The binder, a nanobody, covers a mixed surface on the protein component of bacterial ribonuclease P: a charged helix near the start of the chain, neighboring strands and a loop, and a long helix near the end.

Target sequence: MRKPREFHRVYAEGKRFEGRLMTVFIMPSATGFQRLGITASKKAIGNAVQRNRAKRLLRETFRLSKAKLNELETKFDWVLNARRNLLRVKLEQPLKEFRQIVERVKIFELKIKQGEENVKAEAK

Starting nanobody: QVQLVESGGGLVQVGGSLRLSCVVSGSTLRGLNTGWYRQAPGKRREMVADITFGITINYAGSVKGRFTISRDNAKKTSYLQMNNVKPEDTGVYYCRLRAGGDYWGQGTQVTVSS

A model of the two together, with the target as the first chain:
């Protein structure tokens, strides 16, 4: 279980990736691990039964995407926010969408590597 | 545990230069949000410069063109190069690392004298 402050920081300040079934927020992790947080709001999803199902789908999606996550060189803190359409689908669709989002994260990771020269300290 | 230690503060004459360093232990720097903040006596701590996601640089308007934030990921060190300093730059300078956690150094005093 993650500390509430850390979860909220990733949600508020993280890099955002939108999908039909979920919104994903990431920040590079200082802990050296891929870490997961999941949200399913009452307003967006509904009652406790519906929210628990949405959270289970996202947790399973993340767990089953281990091979895809291992393609990343950077460890991230992940917050997966359930969207209403998630309630209408079985696991195959959020799996596919999340893996597509991971590909977009890989592009962001490349931008981090390419941009390091612009922030690199100069010897003088 | 993540720790940040600032150094390089001190007395500097108006128009002079000073380089602050912040050594980070217990974490890498690649991709992380790093920044420098300052606080003058009786004032709120304000952002001076930051690097968001390790690539996007922002400066406070009052220091733009005079200060440069940079880092060396291999040495786990963030730098603030302060040029053409003014009396208004006097204060305690803090480095900050933001990830899921929020980490601050203890600060280093910079005093600009005429």
């Amino acid at each position: 279980m993650r500390k509430p402050r850390e979860f909220h920081r990733v949600y508020a300040e993280g890099k955002r990736f939108e999908g039909r079934l979920m919104t994903v927020f990431i920040m590079p992790s200082a802990t050296g691990f891929q870490r997961l947080g999941i949200t399913a709001s009452k307003k967006a999803i509904g009652n406790a039964v519906q929210r628990n199902r949405a959270k289970r789908l996202l947790r399973e999606t993340f767990r089953l995407s281990k091979a895809k996550l291992n393609e990343l060189e950077t460890k991230f803190d992940w917050v997966l926010n359930a969207r209403r359409n998630l309630l209408r689908v079985k696991l195959e669709q959020p799996l596919k969408e999340f893996r597509q989002i991971v590909e977009r994260v890989k592009i962001f990771e490349l931008k981090i590597k390419q941009g390091e020269e612009n922030v690199k300290a100069e010897a003088k | 545990q993540v720790q940040l230690v600032e150094s390089g503060g001190g007395l500097v004459q108006v128009g002079g230069s000073l380089r602050l360093s912040c050594v980070v232990s217990g974490s890498t720097l690649r991709g992380l949000n790093t920044g420098w903040y300052r606080q003058a006596p009786g004032k709120r701590r304000e952002m001076v410069a930051d690097i968001t996601f390790g690539i996007t640089i922002n400066y406070a308007g009052s220091v733009k063109g005079r200060f440069t934030i940079s880092r060396d990921n291999a040495k786990k060190t963030s730098y603030l190069q302060m040029n053409n300093v003014k009396p208004e730059d006097t204060g305690v300078y803090y480095c900050r690392l933001r990830a899921g956690g929020d980490y601050w150094g203890q600060g280093t005093q910079v005093t600009v004298s005429s």

All structures and binding effects here are computed and would need experiments to confirm them. Numbering runs sequentially along each chain rather than following an antibody scheme. Every swap is made in the binder, on the running best, which at first is the starting nanobody.

What do glycine 31 to proline, glycine 54 to serine, alanine 99 to proline and aspartate 102 to phenylalanine do to the interaction?

Result: They are predicted to loosen it greatly. Binder Asp102 loses the charge that paired with target Arg9, and the prolines may restrict two binding loops. With no reliable bound structure, the cause stays uncertain.

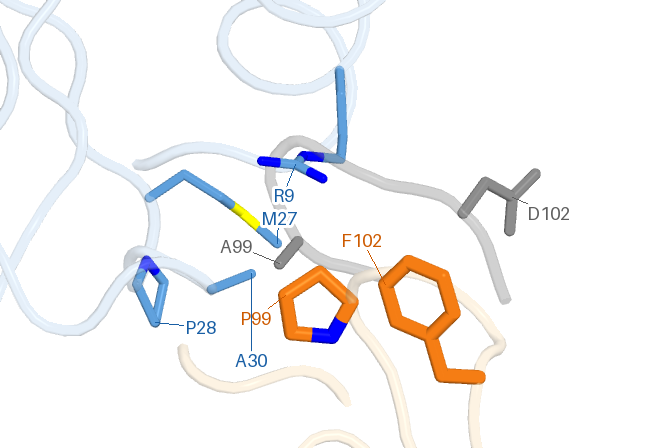
Alanine 99 to proline and aspartate 102 to phenylalanine near target Arg9 and Pro28, with old side chains gray, new ones orange and target residues blue. These views use one predicted model apiece and draw its polar contacts as dashes; the description keeps to bonds found in a majority of the models.

Could leucine 32 to valine, isoleucine 55 to methionine, alanine 99 to proline and glycine 101 to threonine weaken the interaction?

Result: Yes, they are expected to weaken it. The binder shifts, its Val32 lacks leucine's contact with target Pro28, and its Met55 lies farther along the long helix. The salt bridge to target Arg9 also disappears.

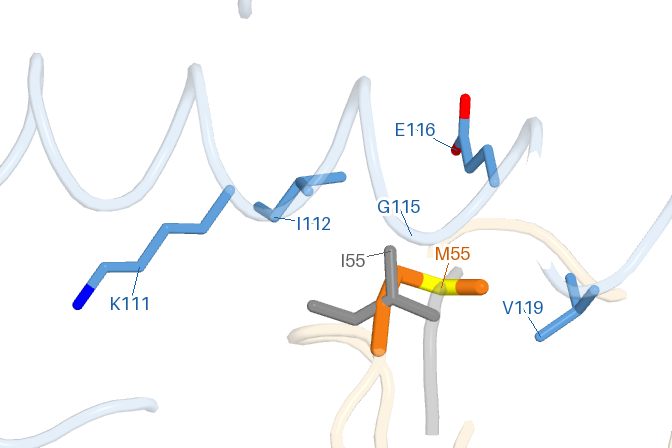
Isoleucine 55 to methionine beside target Lys111, Ile112, Glu116 and Val119.

Glycine 31 to methionine, leucine 32 to glycine, glycine 100 to alanine and tyrosine 103 to isoleucine: good idea or bad idea?

Result: Bad idea; predicted binding drops sharply. Binder Leu32 had rested on target Pro28, and the binder's Gly100 backbone had hydrogen-bonded to target Arg9. The variant cannot be placed dependably, so contacts cannot explain the drop.

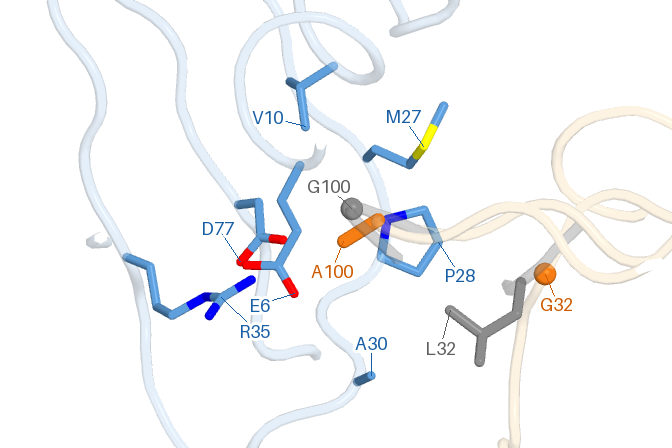
Glycine 100 to alanine and leucine 32 to glycine near target Glu6, Pro28 and Asp77.

With arginine 30 to phenylalanine and isoleucine 51 to valine, how does binding compare with the running best?

Result: It is modelled as tighter, and both swaps carry forward. Binder Phe30 gives up a salt bridge to target Glu116 but lies against Ile112, Lys113 and Glu116, whose carbon-rich portions plausibly suit a ring. Target Glu116 gains a salt bridge with binder Arg71 and a backbone hydrogen bond with binder Gly54. The smaller Val51 still meets target Val119.

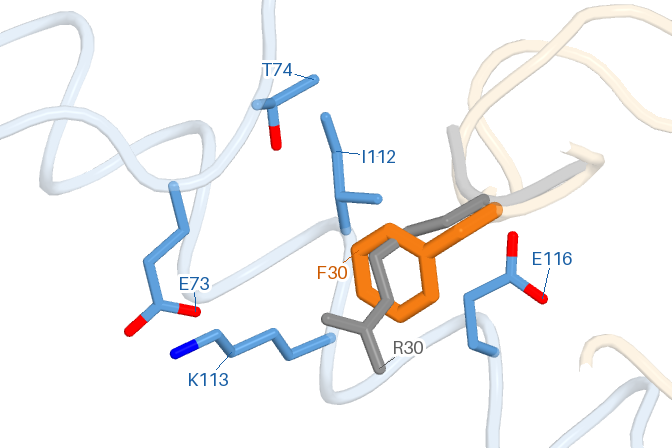
Arginine 30 to phenylalanine beside target Ile112, Lys113 and Glu116.

Do leucine 29 to threonine, glycine 54 to serine, isoleucine 55 to asparagine and isoleucine 57 to phenylalanine help or hurt?

Result: They hurt predicted binding badly. Binder Ile55 had nestled against target Phe108, Lys111 and Ile112, whereas polar asparagine only skims the helix. The binder shifts and position 54 loses its backbone bond. These losses apparently outweigh new contacts, including binder Phe57 with target Ala121.

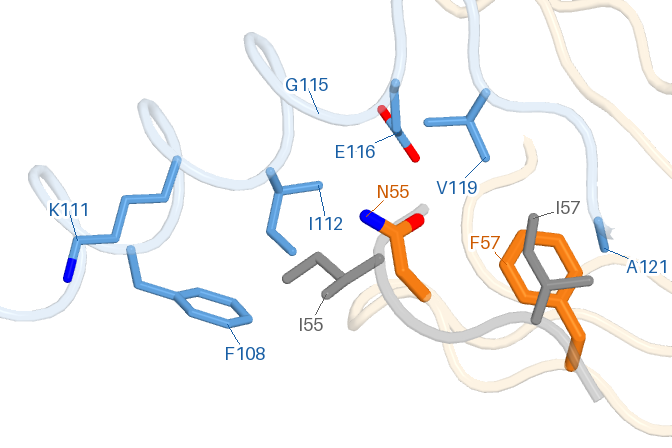
Isoleucine 55 to asparagine and isoleucine 57 to phenylalanine near target Phe108, Ile112 and Val119.

Could leucine 32 to isoleucine give the binder a tighter hold?

Result: Yes, the computed hold is tighter, and the swap is kept. The contacts do not explain why: leucine sat against target Pro28, while isoleucine only brushes that loop, and a hydrogen bond to target Asp77 is lost.

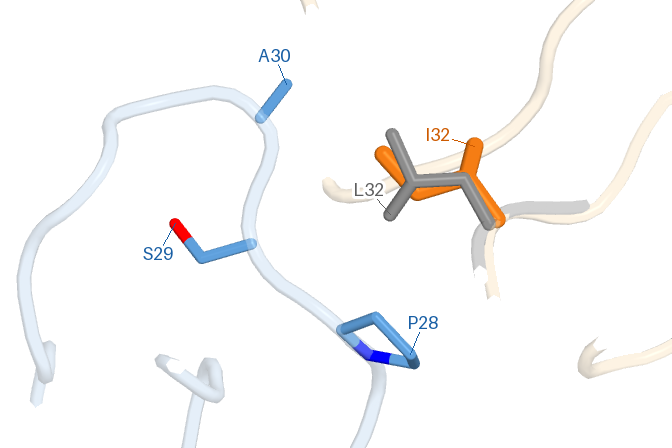
Leucine 32 to isoleucine beside target Pro28, Ser29 and Ala30.

What do serine 27 to threonine and glycine 101 to isoleucine do to the interaction?

Result: They loosen the modelled interaction. Binder Thr27 gains a hydrogen bond to the backbone of target Ala30, and binder Ile101 meets target Glu6. However, binder Phe53 leaves target Met27, and the backbone bond to target Arg9 moves from binder Gly100 to Ala99, suggesting a costly adjustment of the third binding loop, CDR3.

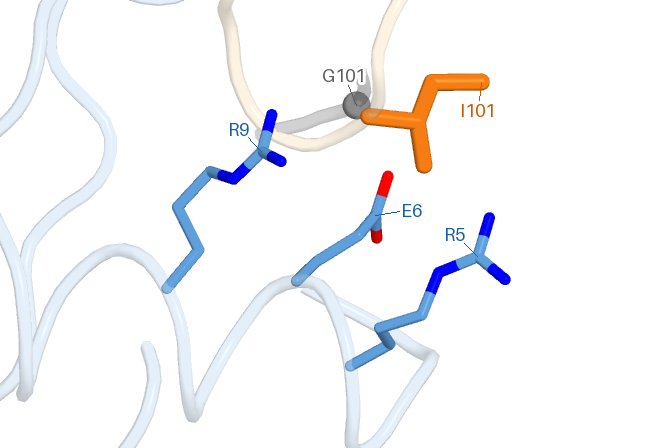
Glycine 101 to isoleucine near target Arg5, Glu6 and Arg9.

Could isoleucine 57 to valine weaken the interaction?

Result: Unlikely; it is predicted to stay similar, and the running best is unchanged. The shorter side chain mostly withdraws from target Val119, so that contact seems to contribute little.

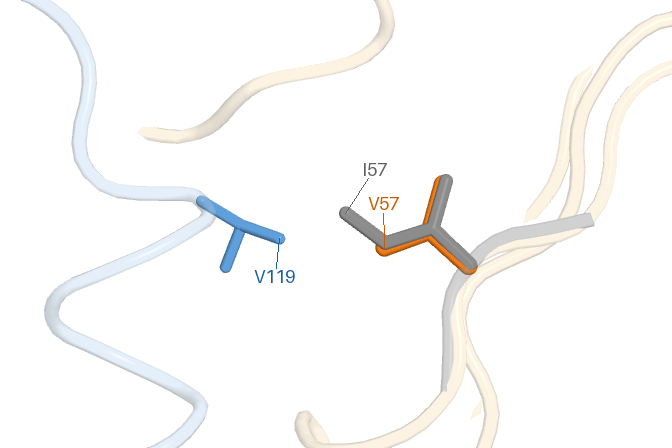
Isoleucine 57 to valine beside target Val119.

Is glycine 101 to isoleucine alone a good idea or a bad one?

Result: A bad one; computed binding drops. Like glycine, isoleucine only grazes the charged helix. The contact with target Met27 is again lost and the Arg9 bond again moves, so this swap suffices to cause both changes.

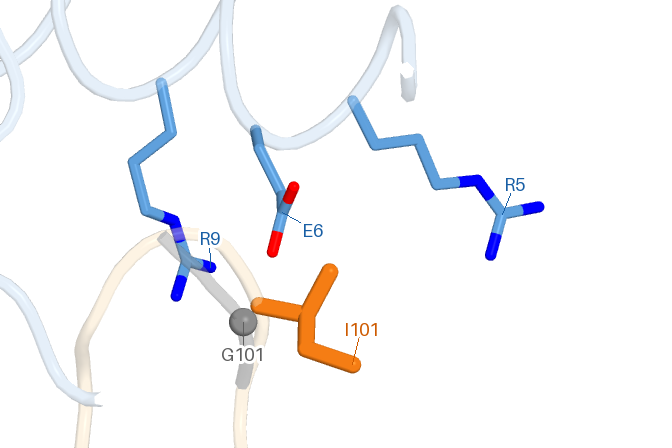
Glycine 101 to isoleucine beside target Arg5, Glu6 and Arg9.

How does a variant with serine 27 to glycine, glycine 31 to alanine, glycine 54 to isoleucine and glycine 101 to asparagine compare with the running best?

Result: It is predicted to bind more weakly. Binder Ile54 reaches target Phe108 but loses the backbone bond to Glu116, and may displace binder Ile55, which leaves its hydrophobic patch. New contacts from binder Ala31 to target Pro28 and binder Asn101 to target Glu6 apparently cannot compensate.

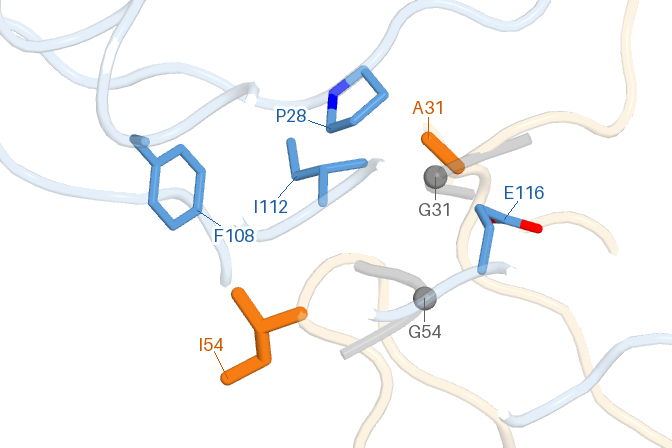
Glycine 31 to alanine and glycine 54 to isoleucine near target Pro28, Phe108 and Glu116.

Does phenylalanine 30 to serine help or hurt?

Result: It hurts expected binding. Small, polar serine cannot replace the ring's contacts with target Ile112 and Lys113 and hardly reaches Glu116, which suggests that nonpolar bulk matters here.

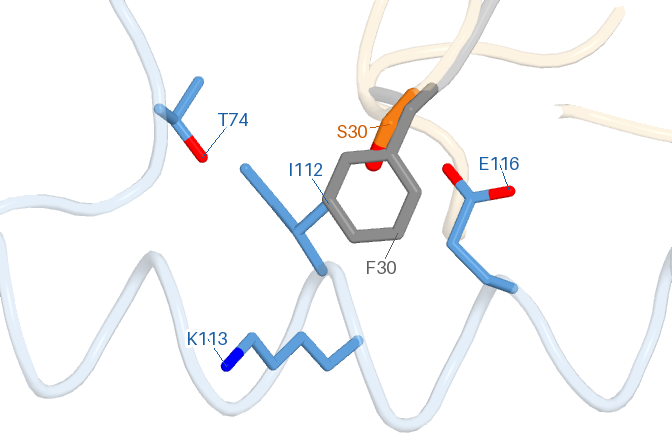
Phenylalanine 30 to serine beside target Ile112, Lys113 and Glu116.

Could isoleucine 32 to methionine and isoleucine 55 to phenylalanine tighten the hold?

Result: No, the modelled hold is looser. Binder Met32 adds contact with the target's Pro28 loop, but binder Phe55 trades target Phe108 and Lys111 for Gly115 and Glu116. The binder's Gly54 also loses its backbone bond, perhaps because the neighboring ring fits poorly.

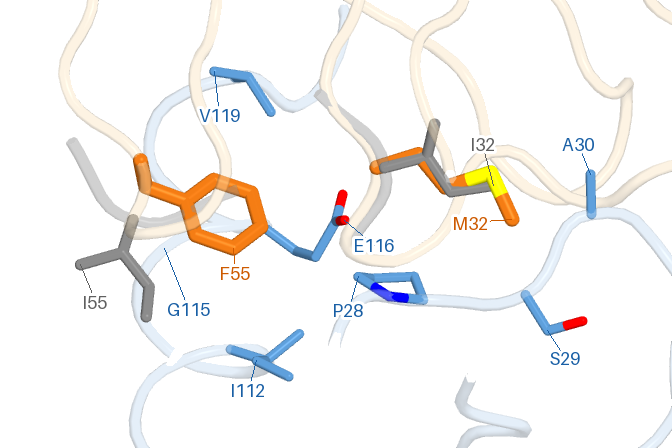
Isoleucine 55 to phenylalanine and isoleucine 32 to methionine near target Pro28, Ile112 and Glu116.

What do serine 27 to threonine, asparagine 33 to serine, glycine 100 to serine and glycine 101 to isoleucine do to the interaction?

Result: They are predicted to tighten it, and all four carry forward. Where binder Gly100 offered a backbone bond to target Arg9, Ser100 hydrogen-bonds to target Glu6, Arg35 and Asp77, and binder Ala99 takes over the Arg9 bond. A hydroxyl can both donate and accept hydrogen bonds, which suits these mixed charges.

The swaps at 27 and 101 fared worse as a pair, so the two new serines make the difference. Ser100 is the likelier contributor, since Ser33 has no lasting target contact, but neither is tested alone.

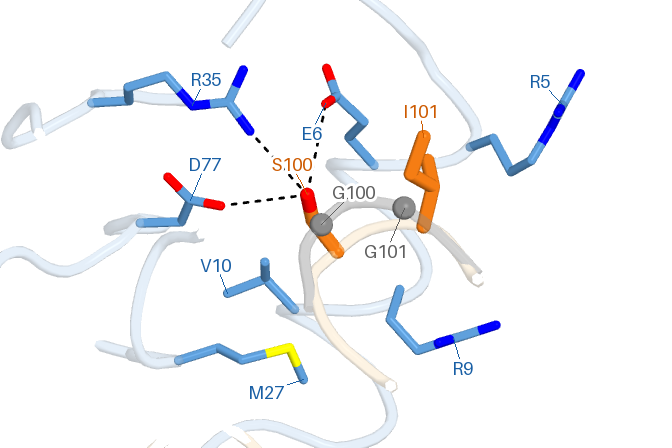
Glycine 100 to serine and glycine 101 to isoleucine near target Glu6, Arg9, Arg35 and Asp77.

Could isoleucine 57 to valine weaken this new running best?

Result: Unlikely; computed binding stays similar. Contact with target Val119 again fades at no clear cost, and isoleucine stays.

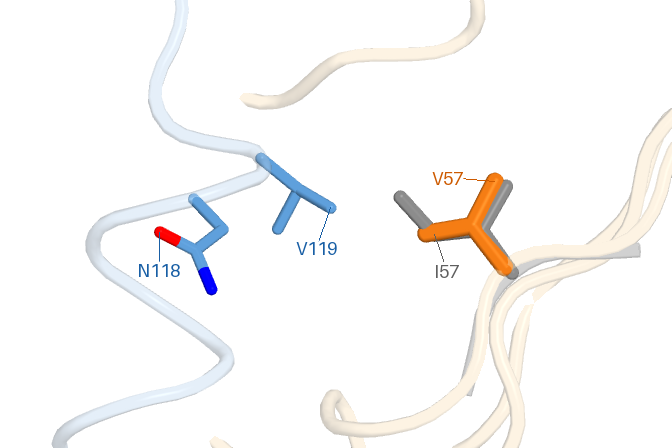
Isoleucine 57 to valine beside target Asn118 and Val119.

Threonine 27 to serine: good idea or bad idea?

Result: Neither, really; predicted binding holds steady. Serine still touches target Ala30 but drops the hydrogen bond, which therefore looks dispensable. Threonine stays.

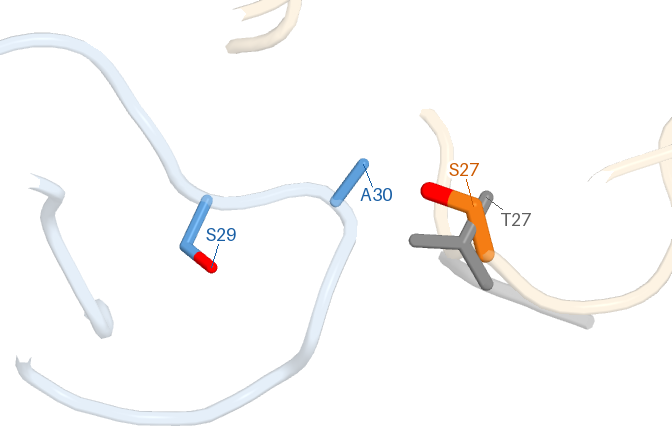
Threonine 27 to serine beside target Ser29 and Ala30.

How does the phenylalanine 30 to methionine variant bind compared with the running best?

Result: It is expected to bind about as well. Methionine loses target Lys113 but still covers Ile112 and Glu116, so a flexible nonpolar chain can apparently stand in for the ring. Phenylalanine stays.

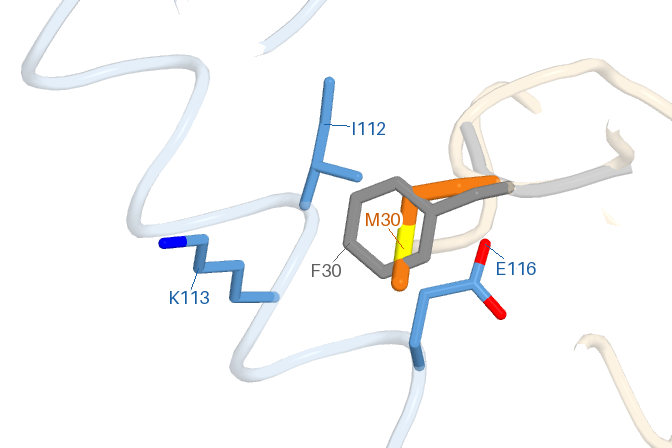
Phenylalanine 30 to methionine beside target Ile112, Lys113 and Glu116.

Does glycine 31 to phenylalanine help or hurt?

Result: It hurts predicted binding severely. The binder's Gly31 backbone had hydrogen-bonded to target Glu116, and the variant has no trustworthy bound arrangement. A large ring may lack room or disturb the loop's shape.

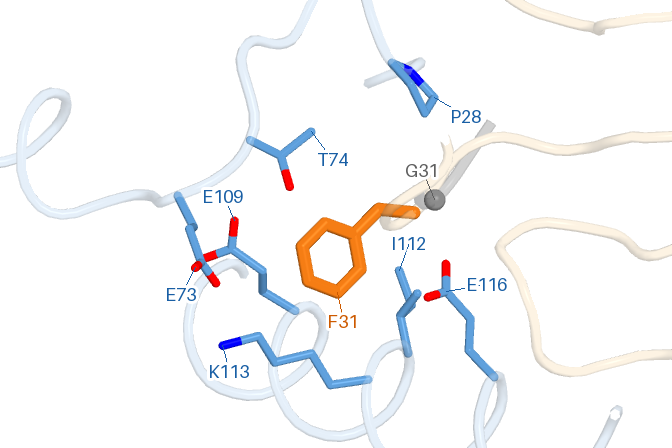
Glycine 31 to phenylalanine near target Pro28, Ile112 and Glu116.

The overall best carries Thr27, Phe30, Ile32, Ser33, Val51, Ser100 and Ile101. It is predicted to bind far better than the starting nanobody, with a confidently modelled interface.

Final sequence: QVQLVESGGGLVQVGGSLRLSCVVSGTTLFGISTGWYRQAPGKRREMVADVTFGITINYAGSVKGRFTISRDNAKKTSYLQMNNVKPEDTGVYYCRLRASIDYWGQGTQVTVSS

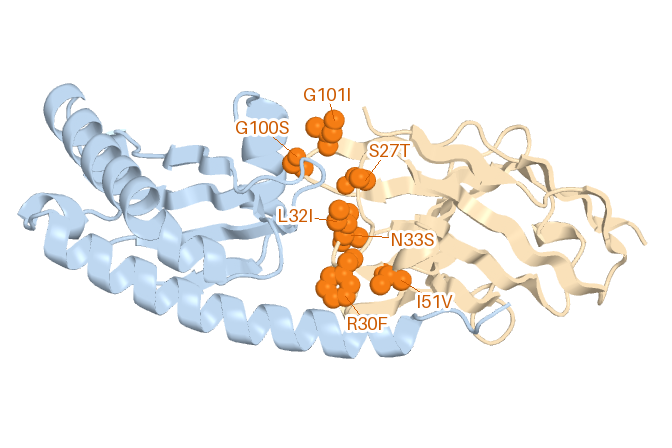
The whole final complex, with the target pale blue, the binder pale orange and side chains that differ from the start as orange spheres.

Along the target's long helix, the predictions favor a sizable nonpolar side chain at binder position 30, either phenylalanine or methionine, and isoleucine at 55, which joins binder Phe53 against target Phe108. They favor keeping binder Gly31 and Gly54, whose backbones bond to target Glu116 alongside the binder's Arg71 and Asn73. The evidence at 54 and 55 comes only from combined swaps.

At the charged patch, the favored design places a small hydroxyl, binder Ser100, among target Glu6, Arg35 and Asp77, and keeps salt bridges from binder Arg98 and Asp102 to target Glu13 and Arg9. Isoleucine is preferred to leucine at binder position 32, while 27 and 57 tolerate slightly smaller side chains. The predictions argue against bulk at 31, serine at 30, isoleucine at 101 without the accompanying serines, and combinations that pull position 55 off its hydrophobic patch.